# A nanobody against a helix-turn-helix regulator from Priestia

Target, a helix-turn-helix transcriptional regulator from Priestia: MMNKTKKLYSYKRNEKLIQARKGRELTQKQTAAIFGTSRQYICQIERGERRPGPEFAEKLAKFFAMSVQDLR

Starting nanobody (VHH): QVQLQESGGGLVQPGGSLRLSCAASGRTFRIIFMGWFRQAPGKGREFVASILGRNGRTDYTDSVKGRFTISRDNAKNTMYLQMNNLKPEDTATYYCARLEREDDDDDGPAELHWGQGTQVTVSS

A model of the two together, with the target as the first chain:
């Protein structure tokens, strides 16, 4: 039986990034391919489980027309 | 496999114009995404402009909006980047990129193909 406490800890979803990707009509897999990374890493960034490093954050910001502050 | 070849780079004065071409050859498939990226010495490769294959939507990084225009000629299997009002900060190696899908399966393979690059130098 799944432990209910996993539902209580929260990562802050990056809704700006999710909407930017969806606005470009790109899947996580397609986005990952564009940046030479894994779909899992894109998913983790979007869910707030991982914070992109400074260089990758700049690449994402320029691609999605976001500030680096929105990604880190 | 698709092969991409860029051309049209060169040395130009500030305020000048260049038109880059990206010709695709070999076995090609349904296009999801086409784009231009650039890399200045000592920096990472960064996005410049793109066309979505499905609906033809174009997107640009902020620093080139209003100056650069991406386009394609499907009959020639060629993508273009018209660069106007060039600035020294546009100096870079420009790469075209193309993301294709062999079928309509959303879970199918997706692989980005790159050209070999063309140099653009903007200097007085």
């Amino acid at each position: 039986m799944m432990n209910k406490t996993k539902k209580l800890y929260s990562y802050k979803r990056n809704e700006k990034l999710i909407q930017a990707r969806k606005g470009r009509e790109l899947t996580q897999k397609q986005t990952a391919a564009i940046f030479g990374t894994s779909r899992q890493y894109i998913c983790q960034i979007e869910r707030g489980e991982r914070r992109p490093g400074p260089e990758f954050a700049e690449k994402l910001a320029k691609f999605f027309a976001m500030s680096v502050q929105d990604l880190r | 496999q698709v092969q991409l070849q860029e051309s049209g780079g060169g040395l130009v004065q500030p305020g000048g114009s260049l038109r880059l071409s990206c010709a695709a050859s070999g076995r090609t498939f349904r296009i999801i995404f086409m784009g231009w990226f650039r890399q200045a010495p000592g920096k990472g490769r960064e996005f410049v402009a793109s066309i979505l294959g499905r609906n033809g939507r174009t997107d640009y990084t902020d620093s080139v909006k209003g100056r650069f225009t991406i386009s394609r000629d499907n009959a020639k299997n060629t993508m273009y980047l018209q660069m106007n009002n060039l600035k020294p900060e546009d100096t870079a190696t420009y790469y075209c990129a193309r993301l294709e899908r062999e079928d309509d399966d959303d879970d199918g393979p997706a692989e980005l193909h790159w050209g070999q690059g063309t140099q653009v130098t903007v200097s007085s």

The site on the target runs from Gly23 and Arg24 through a loop, Glu25 to Thr27, into a helix bearing Lys29, Gln30, Ala33 and Ile34. Lys62 and Phe63 contribute from another helix. The nanobody's CDR2 faces the loop, CDR1 and CDR3 meet the Gln30 helix, and its framework reaches Lys62 and Phe63. Numbering is sequential along each chain and follows no antibody scheme.

All structures and binding outcomes here are computer predictions, not measurements. Each candidate adds mutations to the reference, the best nanobody so far, and is compared with it.

## CDR2 and the acidic loops

R54Y is predicted to make the nanobody a far looser binder than the starting reference. Arg54 in CDR2 forms a salt bridge with target Glu25, and the tyrosine variant has no reliable pose. Losing the charge or accommodating a rigid ring could be responsible.

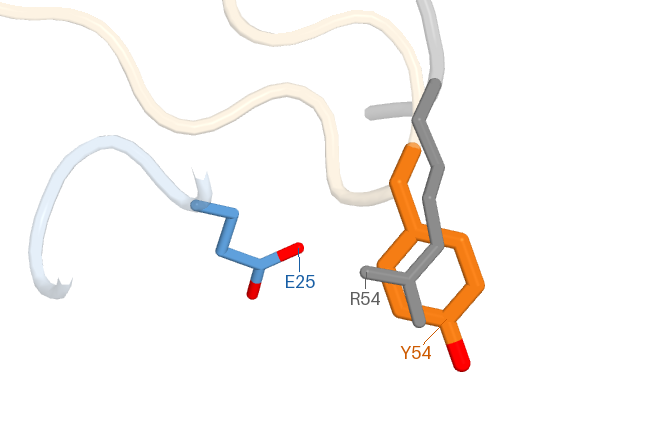
R54Y beside target Glu25, with the old side chain gray, the new one orange and target residues blue. These views use one predicted model apiece and draw its polar contacts as dashes; the discussion ignores those that don't recur across predictions.

The D103G variant is predicted to bind more strongly, and it becomes the reference. Neither aspartate nor glycine at this CDR3 position keeps a steady contact with the target, so any benefit appears indirect. Glycine may let the loop settle more easily, or relieve repulsion within its run of acidic residues.

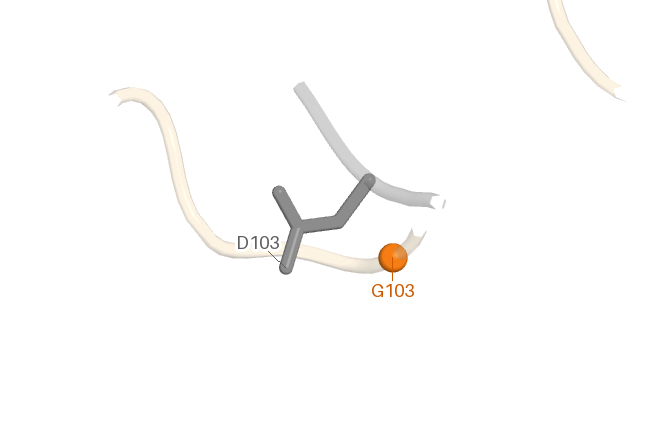
D103G, with no target residue near enough to draw.

When L52T/A110V is applied, contact with the target is expected to weaken sharply. In the reference, Leu52 of CDR2 packs against target Arg24 and Glu25, while Ala110 of CDR3 only grazes target Ala33. Both replacements branch at the beta carbon, adding bulk near the backbone, but without a dependable pose neither can be singled out.

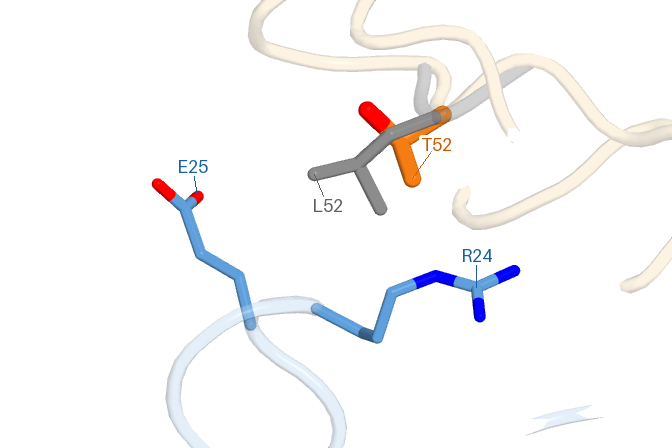
L52T laid onto the earlier design's pose, near target Arg24 and Glu25.

The nanobody with M34L/L52T is a much stronger predicted hit and takes over as the reference. Thr52 still rests against target Arg24 and now hydrogen-bonds to its backbone, which leucine's side chain cannot do. Binder Arg57 also settles against that arginine. Position 34 in CDR1 has no steady target contact before or after, though leucine could help support the loops from within.

The two mutations share the credit, and threonine alone evidently cannot explain the previous result. Binder Arg54 also loses its salt bridge to target Glu25 here, so that ion pair seems dispensable.

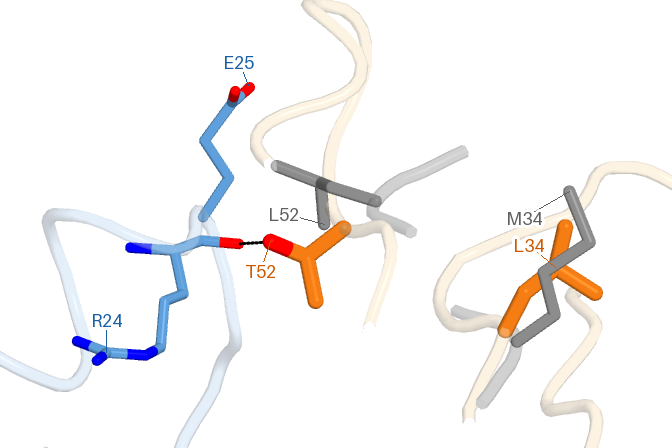
L52T and M34L, with target Arg24 and Glu25.

## The Gln30 helix and the contacts around it

For the nanobody carrying F33M/L99I, predicted association is strongly disfavored relative to the reference. Phe33 in CDR1 spans target Ile34 and Phe63, and Leu99 in CDR3 lies against target Gln30 and Ile34. The candidate yields no trustworthy pose. Both replacements are hydrophobic, which suggests that this patch needs particular shapes at one or both positions.

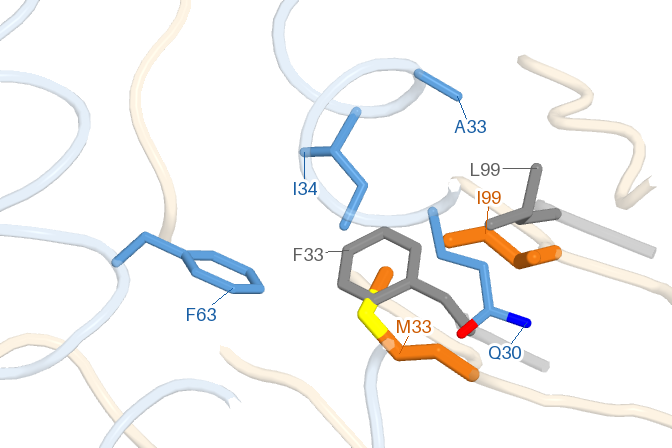
F33M and L99I, with target Gln30, Ala33, Ile34 and Phe63.

R101L/E111D leaves predicted binding neither tighter nor looser, so the reference stays. In CDR3, Leu101 brushes target Gln30 where arginine had no steady contact, and Asp111 gives up glutamate's slight touch on target Ala33. Binder Asp106 gains a backbone hydrogen bond to target Gln30 while binder Arg57 loses its packing on target Arg24, and these changes may cancel.

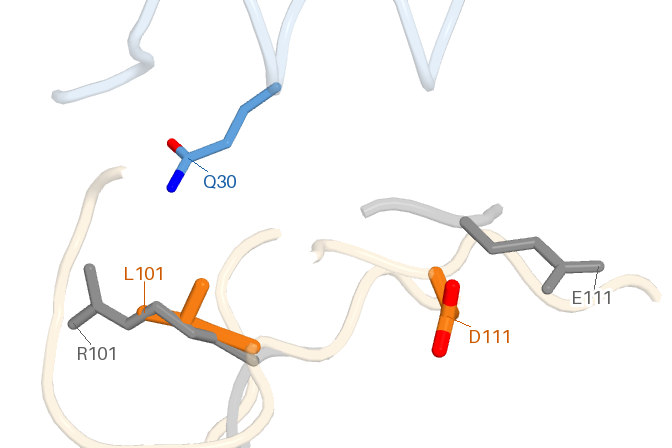
R101L and E111D, with target Gln30.

The I32L/G108Y variant is expected to bind less strongly. Leu32 in CDR1 packs against target Gln30 as isoleucine does, and Tyr108 in CDR3 keeps glycine's backbone hydrogen bond to target Lys29. The contacts therefore do not explain the decline. Glycine may permit a loop shape that tyrosine strains, but leucine could also contribute.

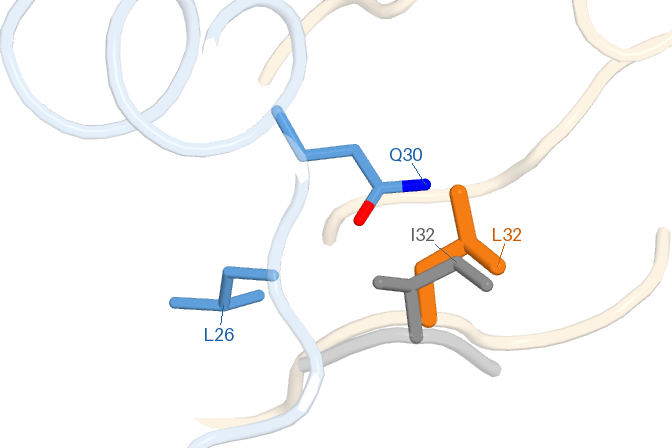
I32L, with target Leu26 and Gln30.

With T52E/D59Q/G108Y applied, modelled contact with the target weakens greatly. Glu52 loses threonine's hydrogen bond and packing at target Arg24, and neutral Gln59 cannot keep aspartate's salt bridge to the same residue. Tyr108 no longer bonds to target Lys29. The pose shifts, and binder Phe33 leaves target Ile34. Removing two holds on one arginine is a plausible cause, and a new acid at position 52 does not compensate.

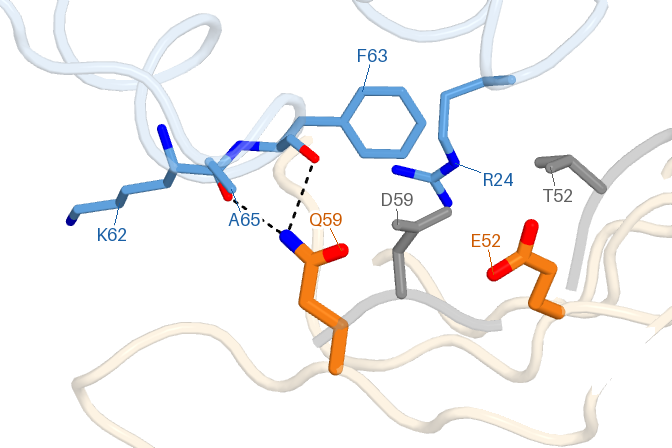
D59Q and T52E, with target Arg24, Lys62, Phe63 and Ala65.

The nanobody with I32D/P109S/L112I is predicted to be a comparable hit and is not carried forward. Asp32 keeps the packing on target Gln30 and adds a hydrogen bond to it. In CDR3, Ser109 skims target Lys29 just as proline does, while Ile112 retains leucine's contact with target Ile34 and extends to Ala33. Extra contacts need not bring a net gain, perhaps because an aspartate must shed water to make them.

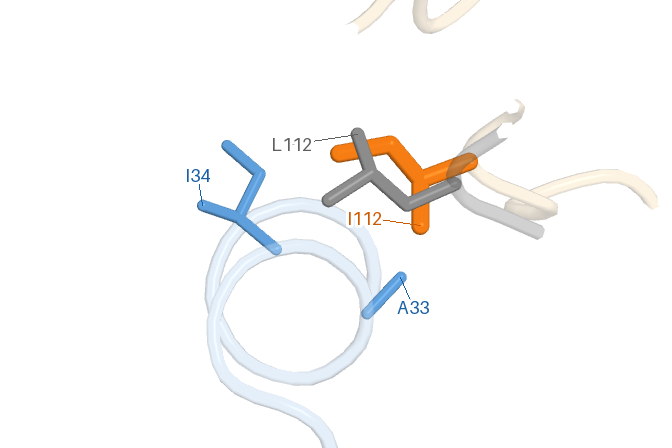
L112I, with target Ala33 and Ile34.

## The CDR2 turn and the far end of CDR3

For the nanobody carrying N55R/E111I, association is expected to be heavily disfavored. Asn55 in CDR2 only lightly touches target Glu25, as Glu111 does target Ala33. No reliable pose emerges, and such faint contacts say little about why.

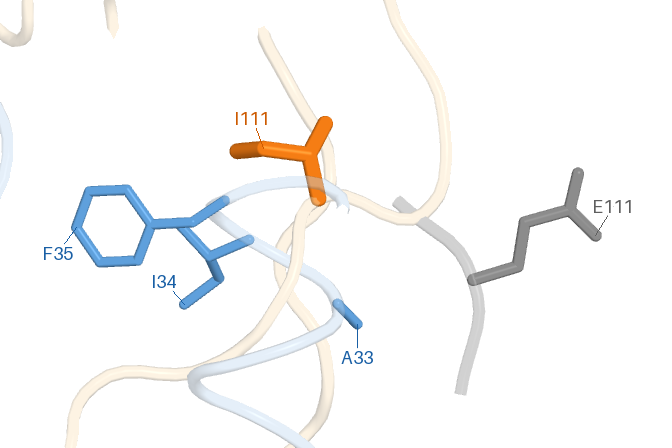
E111I laid onto the earlier design's pose, near target Ala33, Ile34 and Phe35.

N55R/R101L/D106P is predicted to make the binder neither tighter nor looser, and the reference is unchanged. Arg55 now forms a salt bridge with target Glu25, while Leu101 has no steady contact. In CDR3, Pro106 exchanges aspartate's packing on target Thr27 for a backbone hydrogen bond to target Gln30. Since Arg55 is tolerated here, suspicion for the previous loss falls on the hydrophobic, beta-branched Ile111, though it is never tested alone.

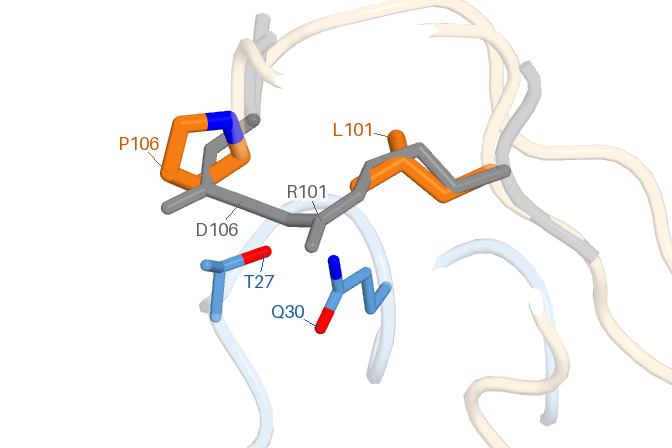
D106P and R101L, with target Thr27 and Gln30.

The G53K variant is predicted to bind far less strongly. Gly53 in CDR2 just touches target Arg24 and Glu25, and with lysine the model finds no convincing pose. The nearby target glutamate might seem to invite a positive charge, but the turn may lack room for a side chain or need a backbone geometry that suits glycine.

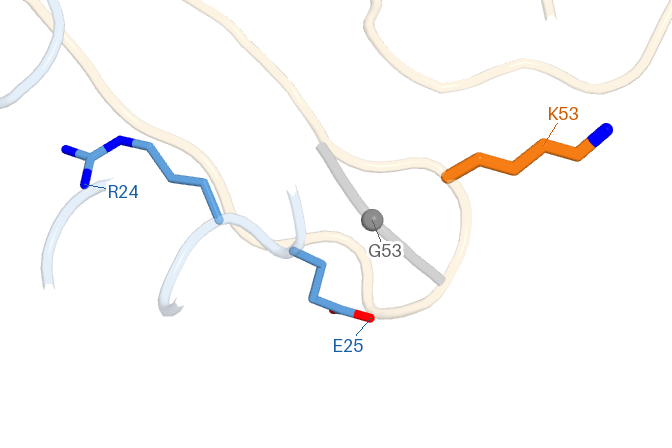
G53K laid onto the earlier design's pose, near target Arg24 and Glu25.

When L112F is applied, contact with the target is expected to become much weaker. Leu112 packs against target Ile34, whereas the phenylalanine variant has no dependable pose. Because isoleucine is tolerated here, the likely problem is fitting a broad, rigid ring into a space suited to a compact aliphatic group.

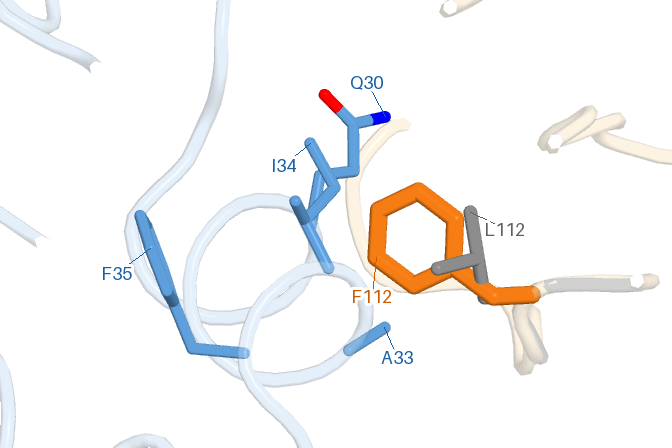
L112F laid onto the earlier design's pose, near target Gln30, Ala33, Ile34 and Phe35.

The nanobody with R57F/L112M is a far weaker predicted hit. Arg57 in CDR2 hydrogen-bonds to the backbone of target Gly23 and packs against Gly23 and Arg24, despite sharing the latter's charge. Phe57 keeps only the packing on Arg24, and Met112 still meets target Ile34. The lost hydrogen bond may outweigh any relief from repulsion, although methionine could also fit less well than leucine.

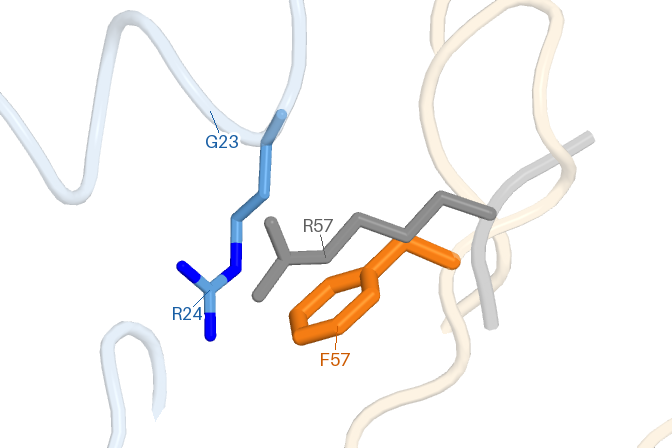
R57F, with target Gly23 and Arg24.

## Around target Gln30 and Arg24

For the nanobody carrying I32V/R101L/A110V, predicted association is favored, making it the new reference. The smaller Val32 keeps the packing on target Gln30. Leu101 grazes that residue, and Val110 adds it to alanine's light contacts with target Lys29 and Ala33. A closer nonpolar fit around Gln30 may explain the gain, but no single mutation can claim it. Val110 appeared earlier in a much poorer candidate, so its effect seems to depend on context.

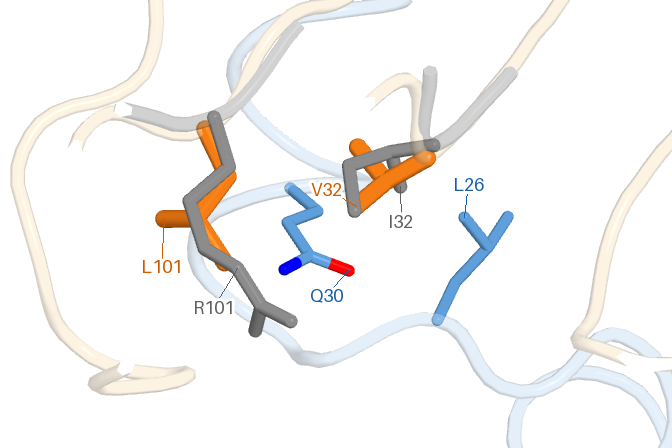
I32V and R101L, with target Leu26 and Gln30.

E102L is expected to give a binder neither tighter nor looser than the reference, and it is not kept. Neither residue at this CDR3 position contacts the target steadily. Unlike D103G next door, this mutation removes an acid without apparent benefit, which argues against loop charge alone explaining that earlier gain.

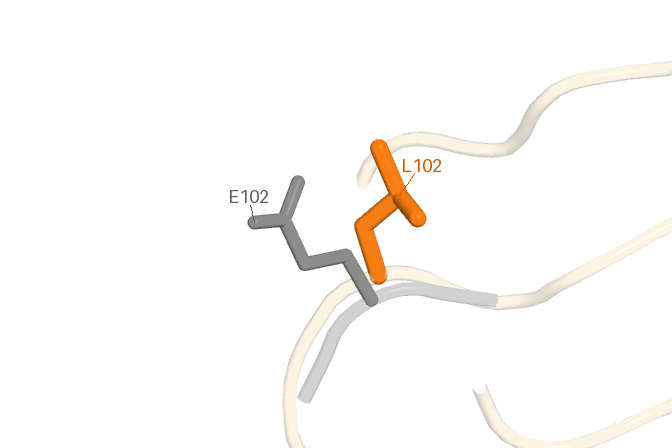
E102L, with no target residue close enough to show.

The T52V/R54P variant is predicted to bind less strongly. Valine resembles threonine in shape but lacks its hydroxyl, and it trades the hydrogen bond to target Arg24 for packing on target Glu25 and Leu26. Pro54 loses Arg54's backbone hydrogen bond to target Glu25, and its ring constrains the turn. Binder Ser50 gains a bond to target Arg24, apparently too little to offset these losses.

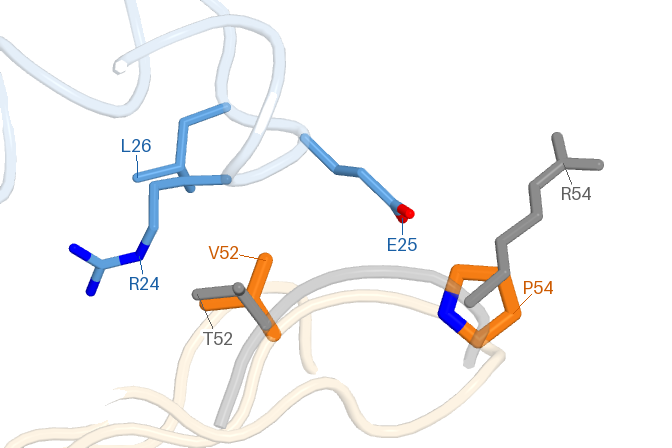
T52V and R54P, with target Arg24, Glu25 and Leu26.

With G53E/G108D applied, modelled contact with the target weakens markedly. Asp108 preserves the backbone hydrogen bond to target Lys29 but forms no salt bridge. Glu53 has no steady contact, and its neighbors Thr52 and Arg54 lose their bonds to target Arg24 and Glu25. With both lysine and glutamate faring badly at position 53, size or backbone geometry seems more important than charge, though Asp108 may add to the loss.

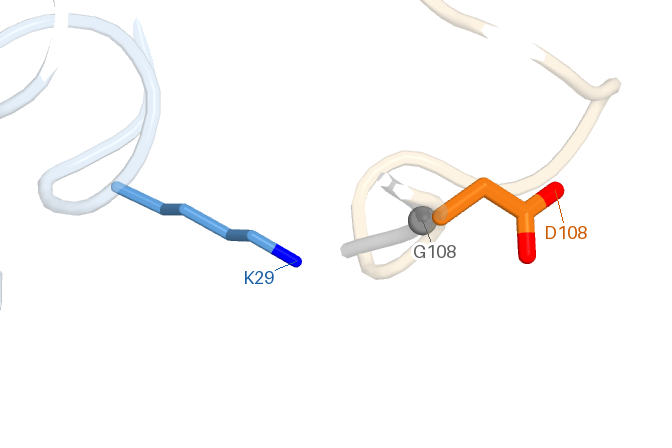
G108D, with target Lys29.

The nanobody with G53H/R57D is a weaker predicted hit. Asp57 could in principle pair with target Arg24, yet neither it nor His53 holds a steady contact. Arg57's bond to target Gly23 disappears, as do those from binder Thr52 and Arg54 to target Arg24 and Glu25. Again, replacing Gly53 accompanies a loss of CDR2's hold on the target backbone.

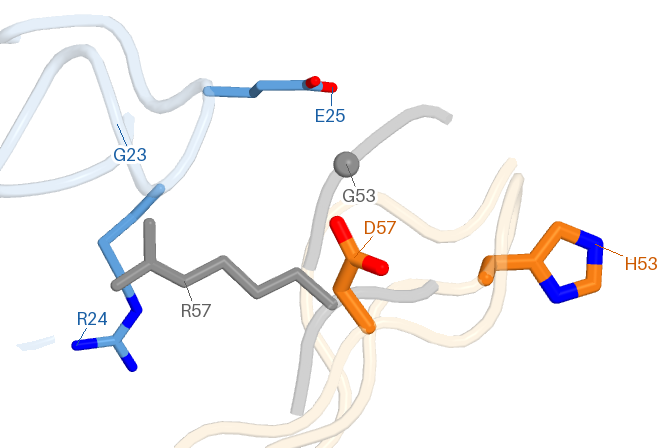
R57D and G53H, with target Gly23, Arg24 and Glu25.

## What this target wants

The best design carries I32V/M34L/L52T/R101L/D103G/A110V. It has a confidently modelled interface and is predicted to bind far better than the starting nanobody.

Its sequence: QVQLQESGGGLVQPGGSLRLSCAASGRTFRIVFLGWFRQAPGKGREFVASITGRNGRTDYTDSVKGRFTISRDNAKNTMYLQMNNLKPEDTATYYCARLELEGDDDDGPVELHWGQGTQVTVSS

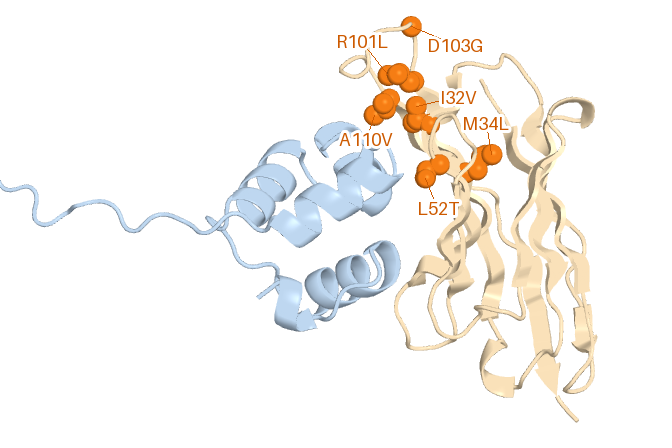
The whole final complex, with the target pale blue, the binder pale orange and side chains that differ from the start as orange spheres.

Along target Gly23 to Glu25, the predictions favor hydrogen bonds to the backbone. The binder supplies these through a small hydroxyl-bearing residue at 52, a long donor such as arginine at 57, and a backbone bond involving Arg54. Binder Asp59 pairs with the side chain of target Arg24, and Gly53 appears to let the turn fit.

At target Gln30, Ile34 and Phe63, the predictions favor well-fitted hydrophobic groups: valine or isoleucine at binder position 32, an aromatic ring at 33, and compact aliphatic residues at 99 and 112. Framework Phe47 and Glu46 meet target Phe63 and Lys62, though neither is varied. Binder residues 106 to 108 make backbone bonds to target Lys29 and Gln30, with glycine the best-supported choice at 108.

The clearest things to avoid, because single mutations show them, are lysine at binder position 53, tyrosine at 54 and phenylalanine at 112. Combined mutations also caution against other side chains at 53, isoleucine at 111, and removing the polar groups at 52, 57 and 59. Across these candidates, predicted binding seems to depend more on shape and backbone hydrogen bonds than on adding opposite charges.